Designing a minibinder against an alphaproteobacterial helix-destabilizing protein

The target is a helix-destabilizing protein from Alphaproteobacteria, possibly a single domain of it: MLSFSLTGSIGCVLTAAPDELTLAISSVLDRDGEPSRVAWVLCAARDLGLRTKILQHLREGDLVSIEGEIEQRRRQVGDLAFHSVAFVARSIERLPSPSEGDAP

The starting minibinder: MSEEEEIEELIEKLKEYIEELEGSDPEDVKEVLIEIMVKILNQFYKYLESKEKEEQARKNFKEIKKKKTIKEMKDAVIEMLKEILKQIEKNN

In silico complex, binder last:
């Protein structure tokens, strides 16, 4: 079982299936001695309570902390094979936005 | 592997995605449309400033979200991939 923890900004929330939300998260990648980079990560929310929370209480642009589990997925579309990693969210918490704060 | 060979591989991958999406029923590909867009965004825009990359990605997601049917979403993704391909081919 692989776990993940991710912090980032919600870029988009889409309904790709009736029992699943897809979240595109903009995450900042930092490495010592290098400029920050942005990567997009797809997270899936399948739990009904979690989906309801996202739809009712979260908005695109919100900074969030997501925890969950990593699943491997294989899909075939015609001759095209997709080998991917699904980041399945177990929990999502909204964080205070840095641009919102008047930090001391 | 040279940068030129990496670009050629990206071009071939883009063409492959476009061809498979054009030949597929929208319902069969709906779950992979956003995955394909994210993979290409991460690969194609890796050298753009982070702000420009995020702004471009947000515009792309907004256009996809506006579509009312899966067929329209598929067509929008295809057009975005084709535009990226044109940009890459102009720079070669």
């Amino acid at each position: 079982m692989l776990s993940f923890s991710l912090t980032g900004s919600i870029g988009c929330v889409l309904t790709a299936a009736p029992d699943e939300l897809t979240l595109a998260i903009s995450s900042v990648l930092d490495r010592d001695g290098e400029p920050s980079r942005v990567a997009w990560v797809l997270c899936a929310a399948r739990d009904l309570g979690l989906r309801t929370k996202i739809l009712q209480h979260l908005r695109e642009g919100d900074l969030v902390s997501i925890e969950g589990e990593i699943e491997q997925r294989r899909r075939q579309v015609g001759d095209l094979a997709f080998h991917s990693v699904a980041f399945v969210a177990r929990s999502i918490e909204r964080l205070p936005s840095p641009s919102e704060g008047d930090a001391p | 592997m040279s940068e030129e060979e990496e670009i050629e591989e990206l071009i071939e991958k883009l063409k492959e995605y476009i061809e498979e999406l054009e030949g597929s029923d929208p319902e069969d590909v709906k779950e992979v449309l956003i995955e394909i867009m994210v993979k290409i965004l991460n690969q194609f825009y890796k050298y753009l400033e982070s702000k420009e990359k995020e702004e471009q990605a947000r515009k792309n997601f907004k256009e996809i979200k506006k579509k009312k049917t899966i067929k329209e979403m598929k067509d929008a993704v295809i057009e975005m991939l084709k535009e990226i391909l044109k940009q890459i081919e102009k720079n070669n």

All structures and outcomes here come from computational prediction, not measurement, and real binding may differ.

Do Tyr45Gly and Ser50Pro together weaken the binder's hold? No, the predicted hold becomes firmer. Position 45, in helix 2, has no lasting target contact either way. In helix 3, Ser50 hydrogen-bonds to the backbone of target Ser36 and rests against target Val38, whereas proline only grazes them. The contacts do not explain the gain. This candidate becomes the parent, the best design so far, on which further substitutions are made.

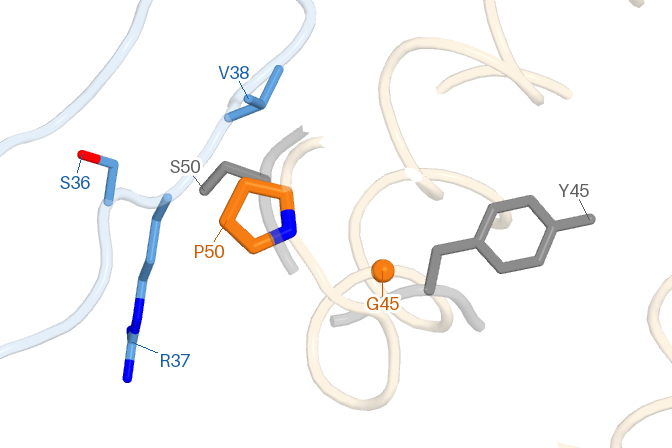
Ser50Pro and Tyr45Gly with target Ser36, Arg37 and Val38; old side chains are gray, new ones orange and target residues blue. In every panel, a dashed line is a polar contact in that particular model; the discussion ignores those that don't recur across predictions.

With Glu35Asp, Lys39Leu and Glu54Ala, is the candidate stronger or weaker than the parent? Much weaker, the prediction says, with no reliable binding arrangement. In the parent, Glu35 hydrogen-bonds to target Ser84 and Glu54 to target Ser26, while Lys39 lies against target Phe82. Aspartate may fall short and alanine has no polar side chain, but blame cannot be apportioned.

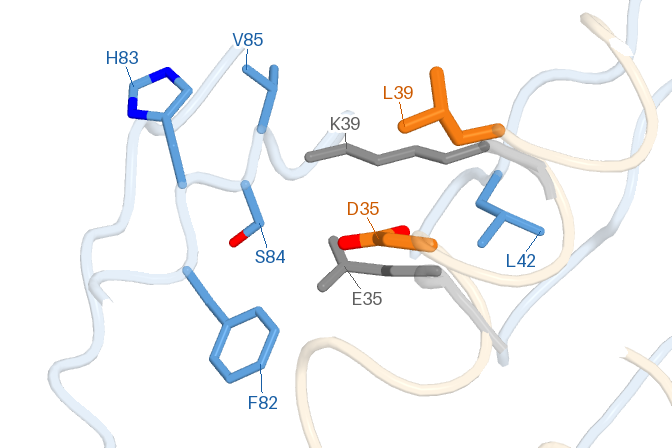
Glu35Asp and Lys39Leu with target Leu42, Phe82 and Ser84.

Do Lys53Val, Ala57Leu and Lys65Ile, all in helix 3, cost us anything? Yes, predicted binding is lost. Val53 drops lysine's hydrogen bond to the backbone of target Val38, and Leu57 touches target Trp40 as alanine did. Ile65 adds contact with target Cys12 but surrenders the salt bridge to target Glu60. The added hydrophobic bulk apparently does not repay the lost polar contacts.

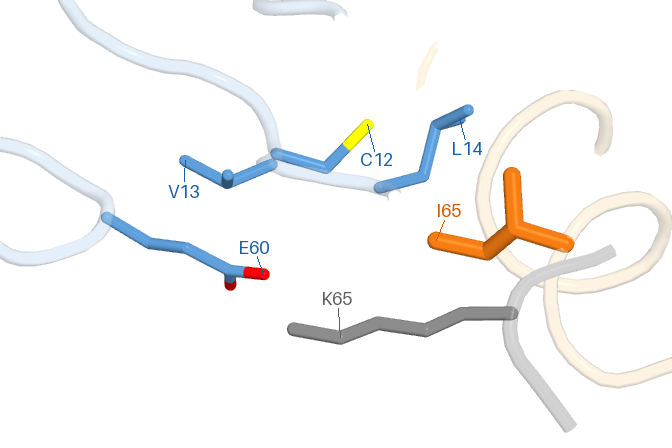
Lys65Ile with target Cys12, Val13, Leu14 and Glu60.

How does Val32Phe with Pro50Ser stack up against the parent? Far behind in predicted binding. Ser50 recovers its original hydrogen bond. Phe32, in helix 2, meets the same target residues as valine: Arg75, Val77 and Phe82. The ring may crowd that surface, though removing proline could also matter.

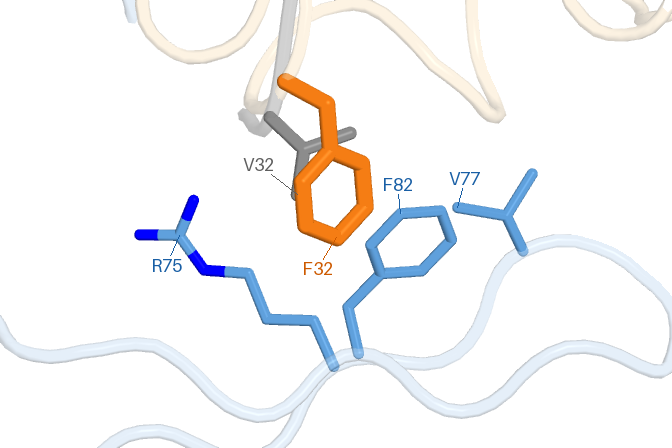
Val32Phe with target Arg75, Val77 and Phe82.

Do Asn42Tyr and Arg58Trp loosen the hold? Yes, the predicted hold is greatly reduced, and the binder's placement becomes uncertain. The parent's Asn42 and Arg58 both touch target Trp40 from neighbouring helices, and Asn42 also hydrogen-bonds to its backbone. Large aromatics may not fit around that ring.

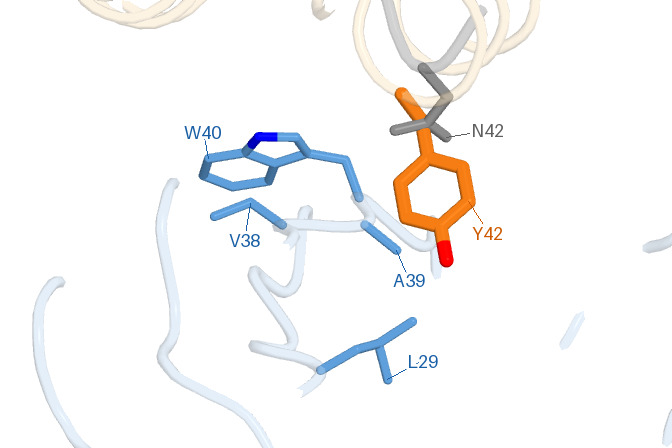
Asn42Tyr, laid onto the earlier design's pose, with target Val38, Ala39 and Trp40.

Which better describes the candidate with Val38Gly and Pro50Arg, stronger or weaker? Far weaker, as modelled. Binder Val38, in helix 2, nestles against target Trp40 and Leu42; glycine only brushes the latter and may also destabilize the helix. Arg50 reaches target Val28 and Val38, evidently without rescuing the pair.

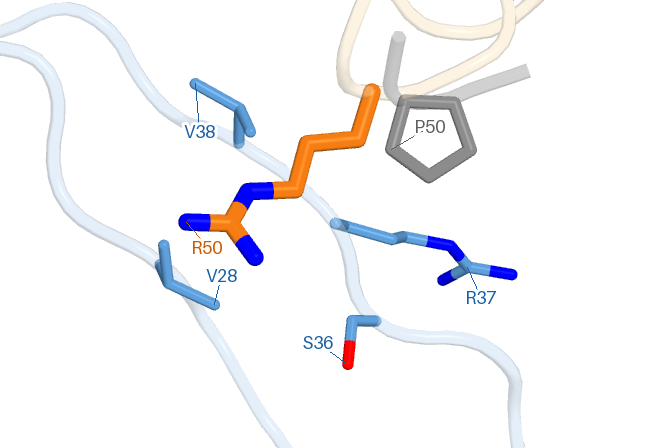
Pro50Arg with target Val28, Ser36, Arg37 and Val38.

Is there a price for Asp28Leu and Phe61Arg? Yes, a large predicted loss, with no dependable docking. Asp28 has no stable target contact, but Phe61, in helix 3, covers target Cys12, Ala24 and Trp40. Putting a charge on that nonpolar patch is the likelier culprit.

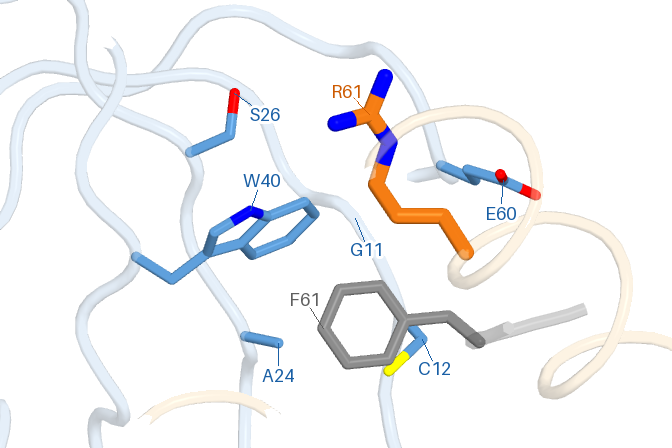
Phe61Arg with target Cys12, Ala24 and Trp40.

Where do Val38Ala, Arg58Ala and Glu89Lys leave us relative to the parent? Far behind, by prediction. Binder Ala38 keeps target Leu42, but positions 38, 54 and 58 all lose touch with target Trp40, plausibly leaving it poorly covered. Position 89, in helix 4, stays clear of the target.

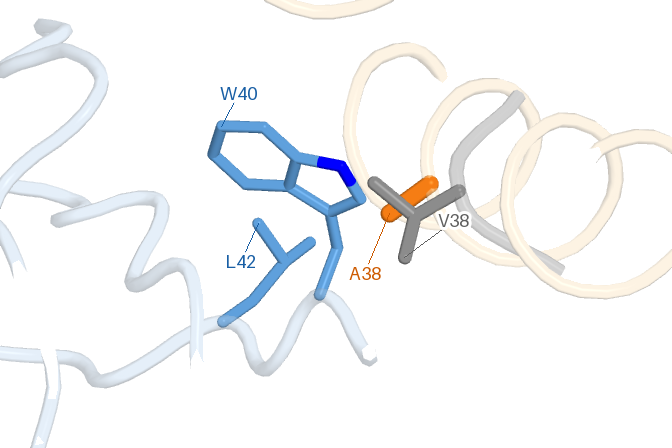
Val38Ala with target Trp40 and Leu42.

Do Glu31Ala, Glu35Lys and Lys53Tyr reduce the hold? Yes, it is expected to weaken. Ala31 loses the salt bridge to target Arg75, and Lys35 puts a positive charge near that arginine while giving up the hydrogen bond to target Ser84. Tyr53 gains contact and a hydrogen bond with target Trp40, but the charge mismatch probably outweighs this.

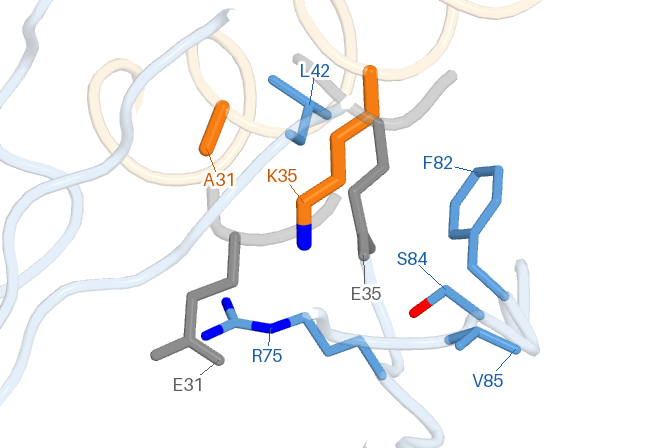
Glu35Lys and Glu31Ala with target Leu42, Arg75, Phe82 and Ser84.

Do Val29Leu, Pro50Met and Phe61Met make a stronger binder or a weaker one? A much weaker one is predicted, with no convincing placement. The parent's Val29 leans on target Val77, and its Pro50 hardly engages. Methionine at 61 remains hydrophobic but may not replace the flat ring against target Trp40; no substitution is isolated here.

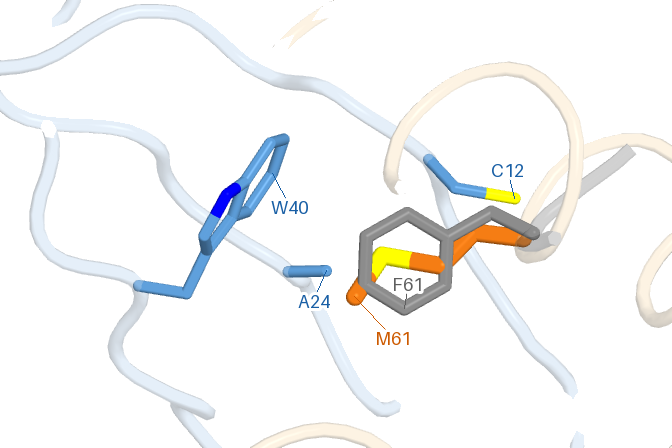
Phe61Met with target Cys12, Ala24 and Trp40.

Do Pro50Val and Lys65Leu cost binding? Yes, heavily in the prediction, which again yields no trustworthy arrangement. Lysine at 65 can lay its chain against target Leu14 while its charged tip pairs with target Glu60. Leucine offers only the nonpolar half, though the change at 50 may contribute.

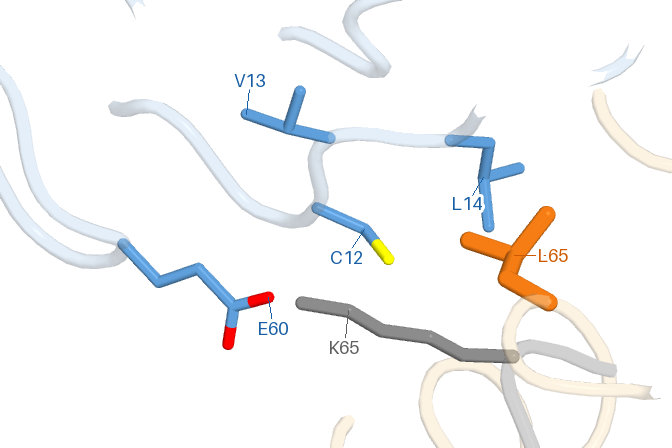
Lys65Leu, laid onto the earlier design's pose, with target Cys12, Leu14 and Glu60.

How does the candidate with Glu20Asn, Lys39Thr and Pro50Val compare? Behind the parent in predicted binding. Asn20, in helix 1, trades contact with target Leu80 for Val77, Gly78 and a hydrogen bond to the backbone of Asp79. Val50 meets target Val38. However, the shorter Thr39 scarcely reaches target Phe82, and binder Glu54 loses its bond to target Ser26, which may offset those gains.

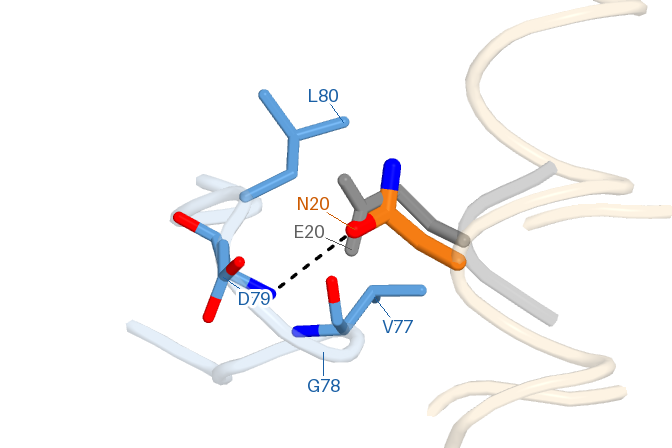
Glu20Asn with target Val77, Gly78, Asp79 and Leu80.

Do Met1Gln and Ala57Gly weaken the hold? No, it is predicted to tighten. Position 1 stays off the target. Glycine at 57 nearly gives up alanine's contact with target Trp40, but binder Leu41 now meets that ring, and binder Glu35 gains a salt bridge to target Arg73. Less bulk may let the helices settle better. This is the new parent.

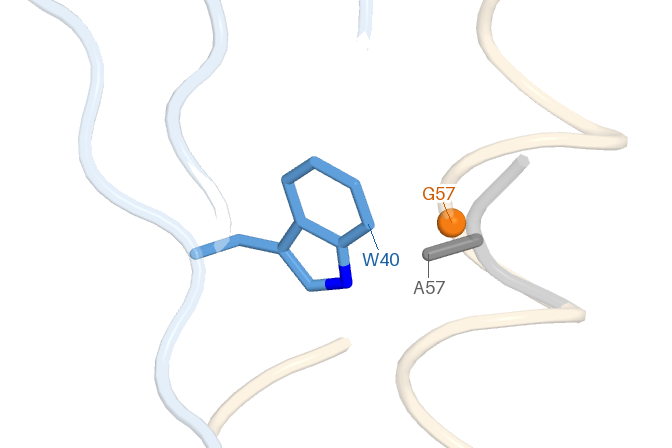
Ala57Gly with target Trp40.

Stronger or weaker with Tyr17Gln and Lys53Arg? Much weaker, according to the model. In helix 1, Tyr17 spans target Leu80 and Phe82, while glutamine keeps only Leu80. Arg53 still touches target Val38 but loses the hydrogen bonds there and at target Trp40. Binder Glu35 also releases target Ser84. New contacts elsewhere apparently cannot compensate.

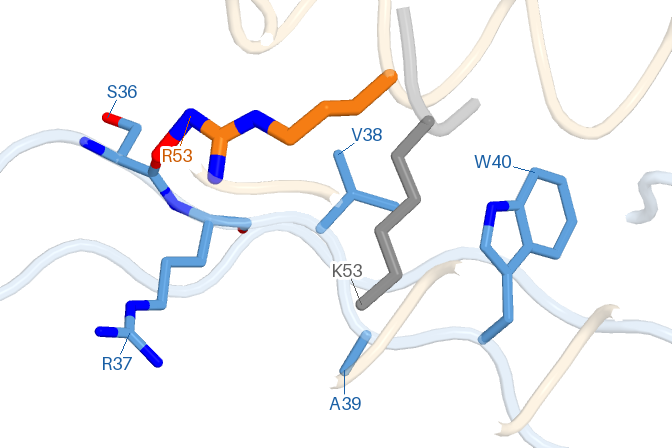
Lys53Arg with target Val38, Ala39 and Trp40.

Do Ile34Leu, Met37Leu and Val38Ala, all in helix 2, cost anything? No, they gain predicted binding and are carried forward. Leu34 keeps target Leu14 and exchanges target Leu42 for Ala16 and Thr22; position 37 makes no sustained contact. Binder Ala38 again keeps target Leu42 and loses Trp40. Since Val38Ala also appeared in a much poorer candidate, its companions seem decisive, perhaps because binder Arg58 is retained here.

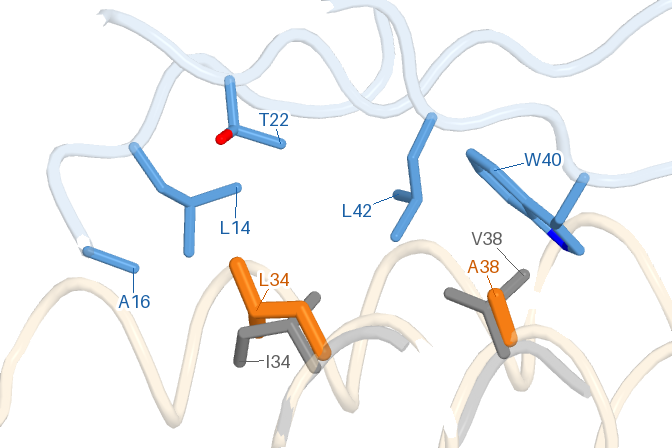
Ile34Leu and Val38Ala with target Leu14, Ala16, Thr22, Trp40 and Leu42.

How do Val32Ser, Leu48Val and Lys53Ala measure up against the parent? Ahead in predicted binding, so this candidate takes over. Ser32 only skims target Arg75 and Phe82, where valine sat snugly, and loop position 48 stays uninvolved. Ala53 lets go of target Val38 but keeps its backbone hydrogen bond to target Trp40. Binder Glu35 gains a salt bridge to target Arg75, and binder Glu54 meets target Val38, suggesting that smaller side chains make room for their neighbours.

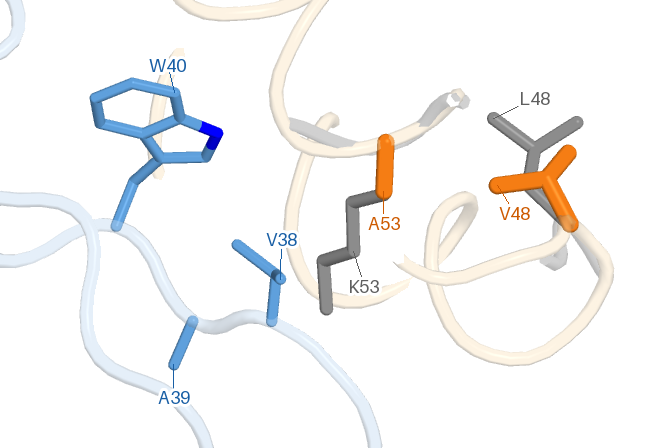
Lys53Ala and Leu48Val with target Val38, Ala39 and Trp40.

Do Glu16Lys and Asn60Phe reduce the hold? No, the predicted hold is about the same. Lys16, in helix 1, touches target Leu80 more fully than glutamate did, position 60 stays off the target, and binder Leu34 loses target Leu14. These changes may cancel, and the parent stays.

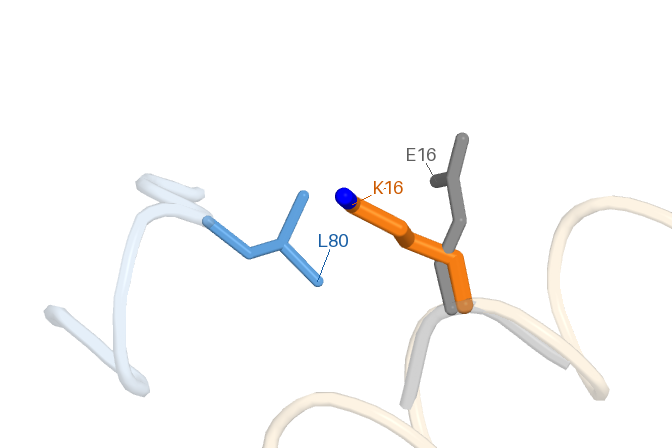
Glu16Lys with target Leu80.

That parent is the best design overall, predicted to bind far better than the start, with a confidently modelled interface. It carries Met1Gln, Val32Ser, Ile34Leu, Met37Leu, Val38Ala, Tyr45Gly, Leu48Val, Ser50Pro, Lys53Ala and Ala57Gly.

Its sequence: QSEEEEIEELIEKLKEYIEELEGSDPEDVKESLLEILAKILNQFGKYVEPKEAEEQGRKNFKEIKKKKTIKEMKDAVIEMLKEILKQIEKNN

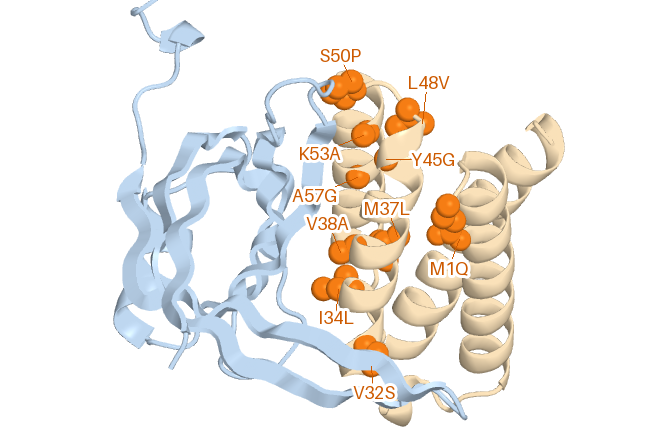
The final complex, with the target pale blue, the binder pale orange and side chains that differ from the start as orange spheres.

What, then, does this target want? Substitutions always came in groups, so each preference is an inference. The predictions favor surrounding target Trp40 with binder Phe61, Leu41, Arg58 and Asn42, the last also bonding to its backbone. They favor nonpolar cover from binder Tyr17 and Ile36 at target Phe82, and from binder Leu34 and Ile64 at target Leu14. Charges should complement: binder Glu31 and Glu35 toward target Arg75, with Glu35 also reaching Arg73 and Ser84, and binder Lys65 toward target Glu60. Binder Glu54 supplies a hydrogen bond to target Ser26.

Small side chains suit binder positions 32, 53 and 57, and proline suits 50; alanine at 38 depends on its company. The predictions argue against crowding target Trp40 with large aromatics or stripping away its cover, replacing the binder's ring at 61, placing positive charge near target Arg75, and trading salt bridges for hydrophobic bulk.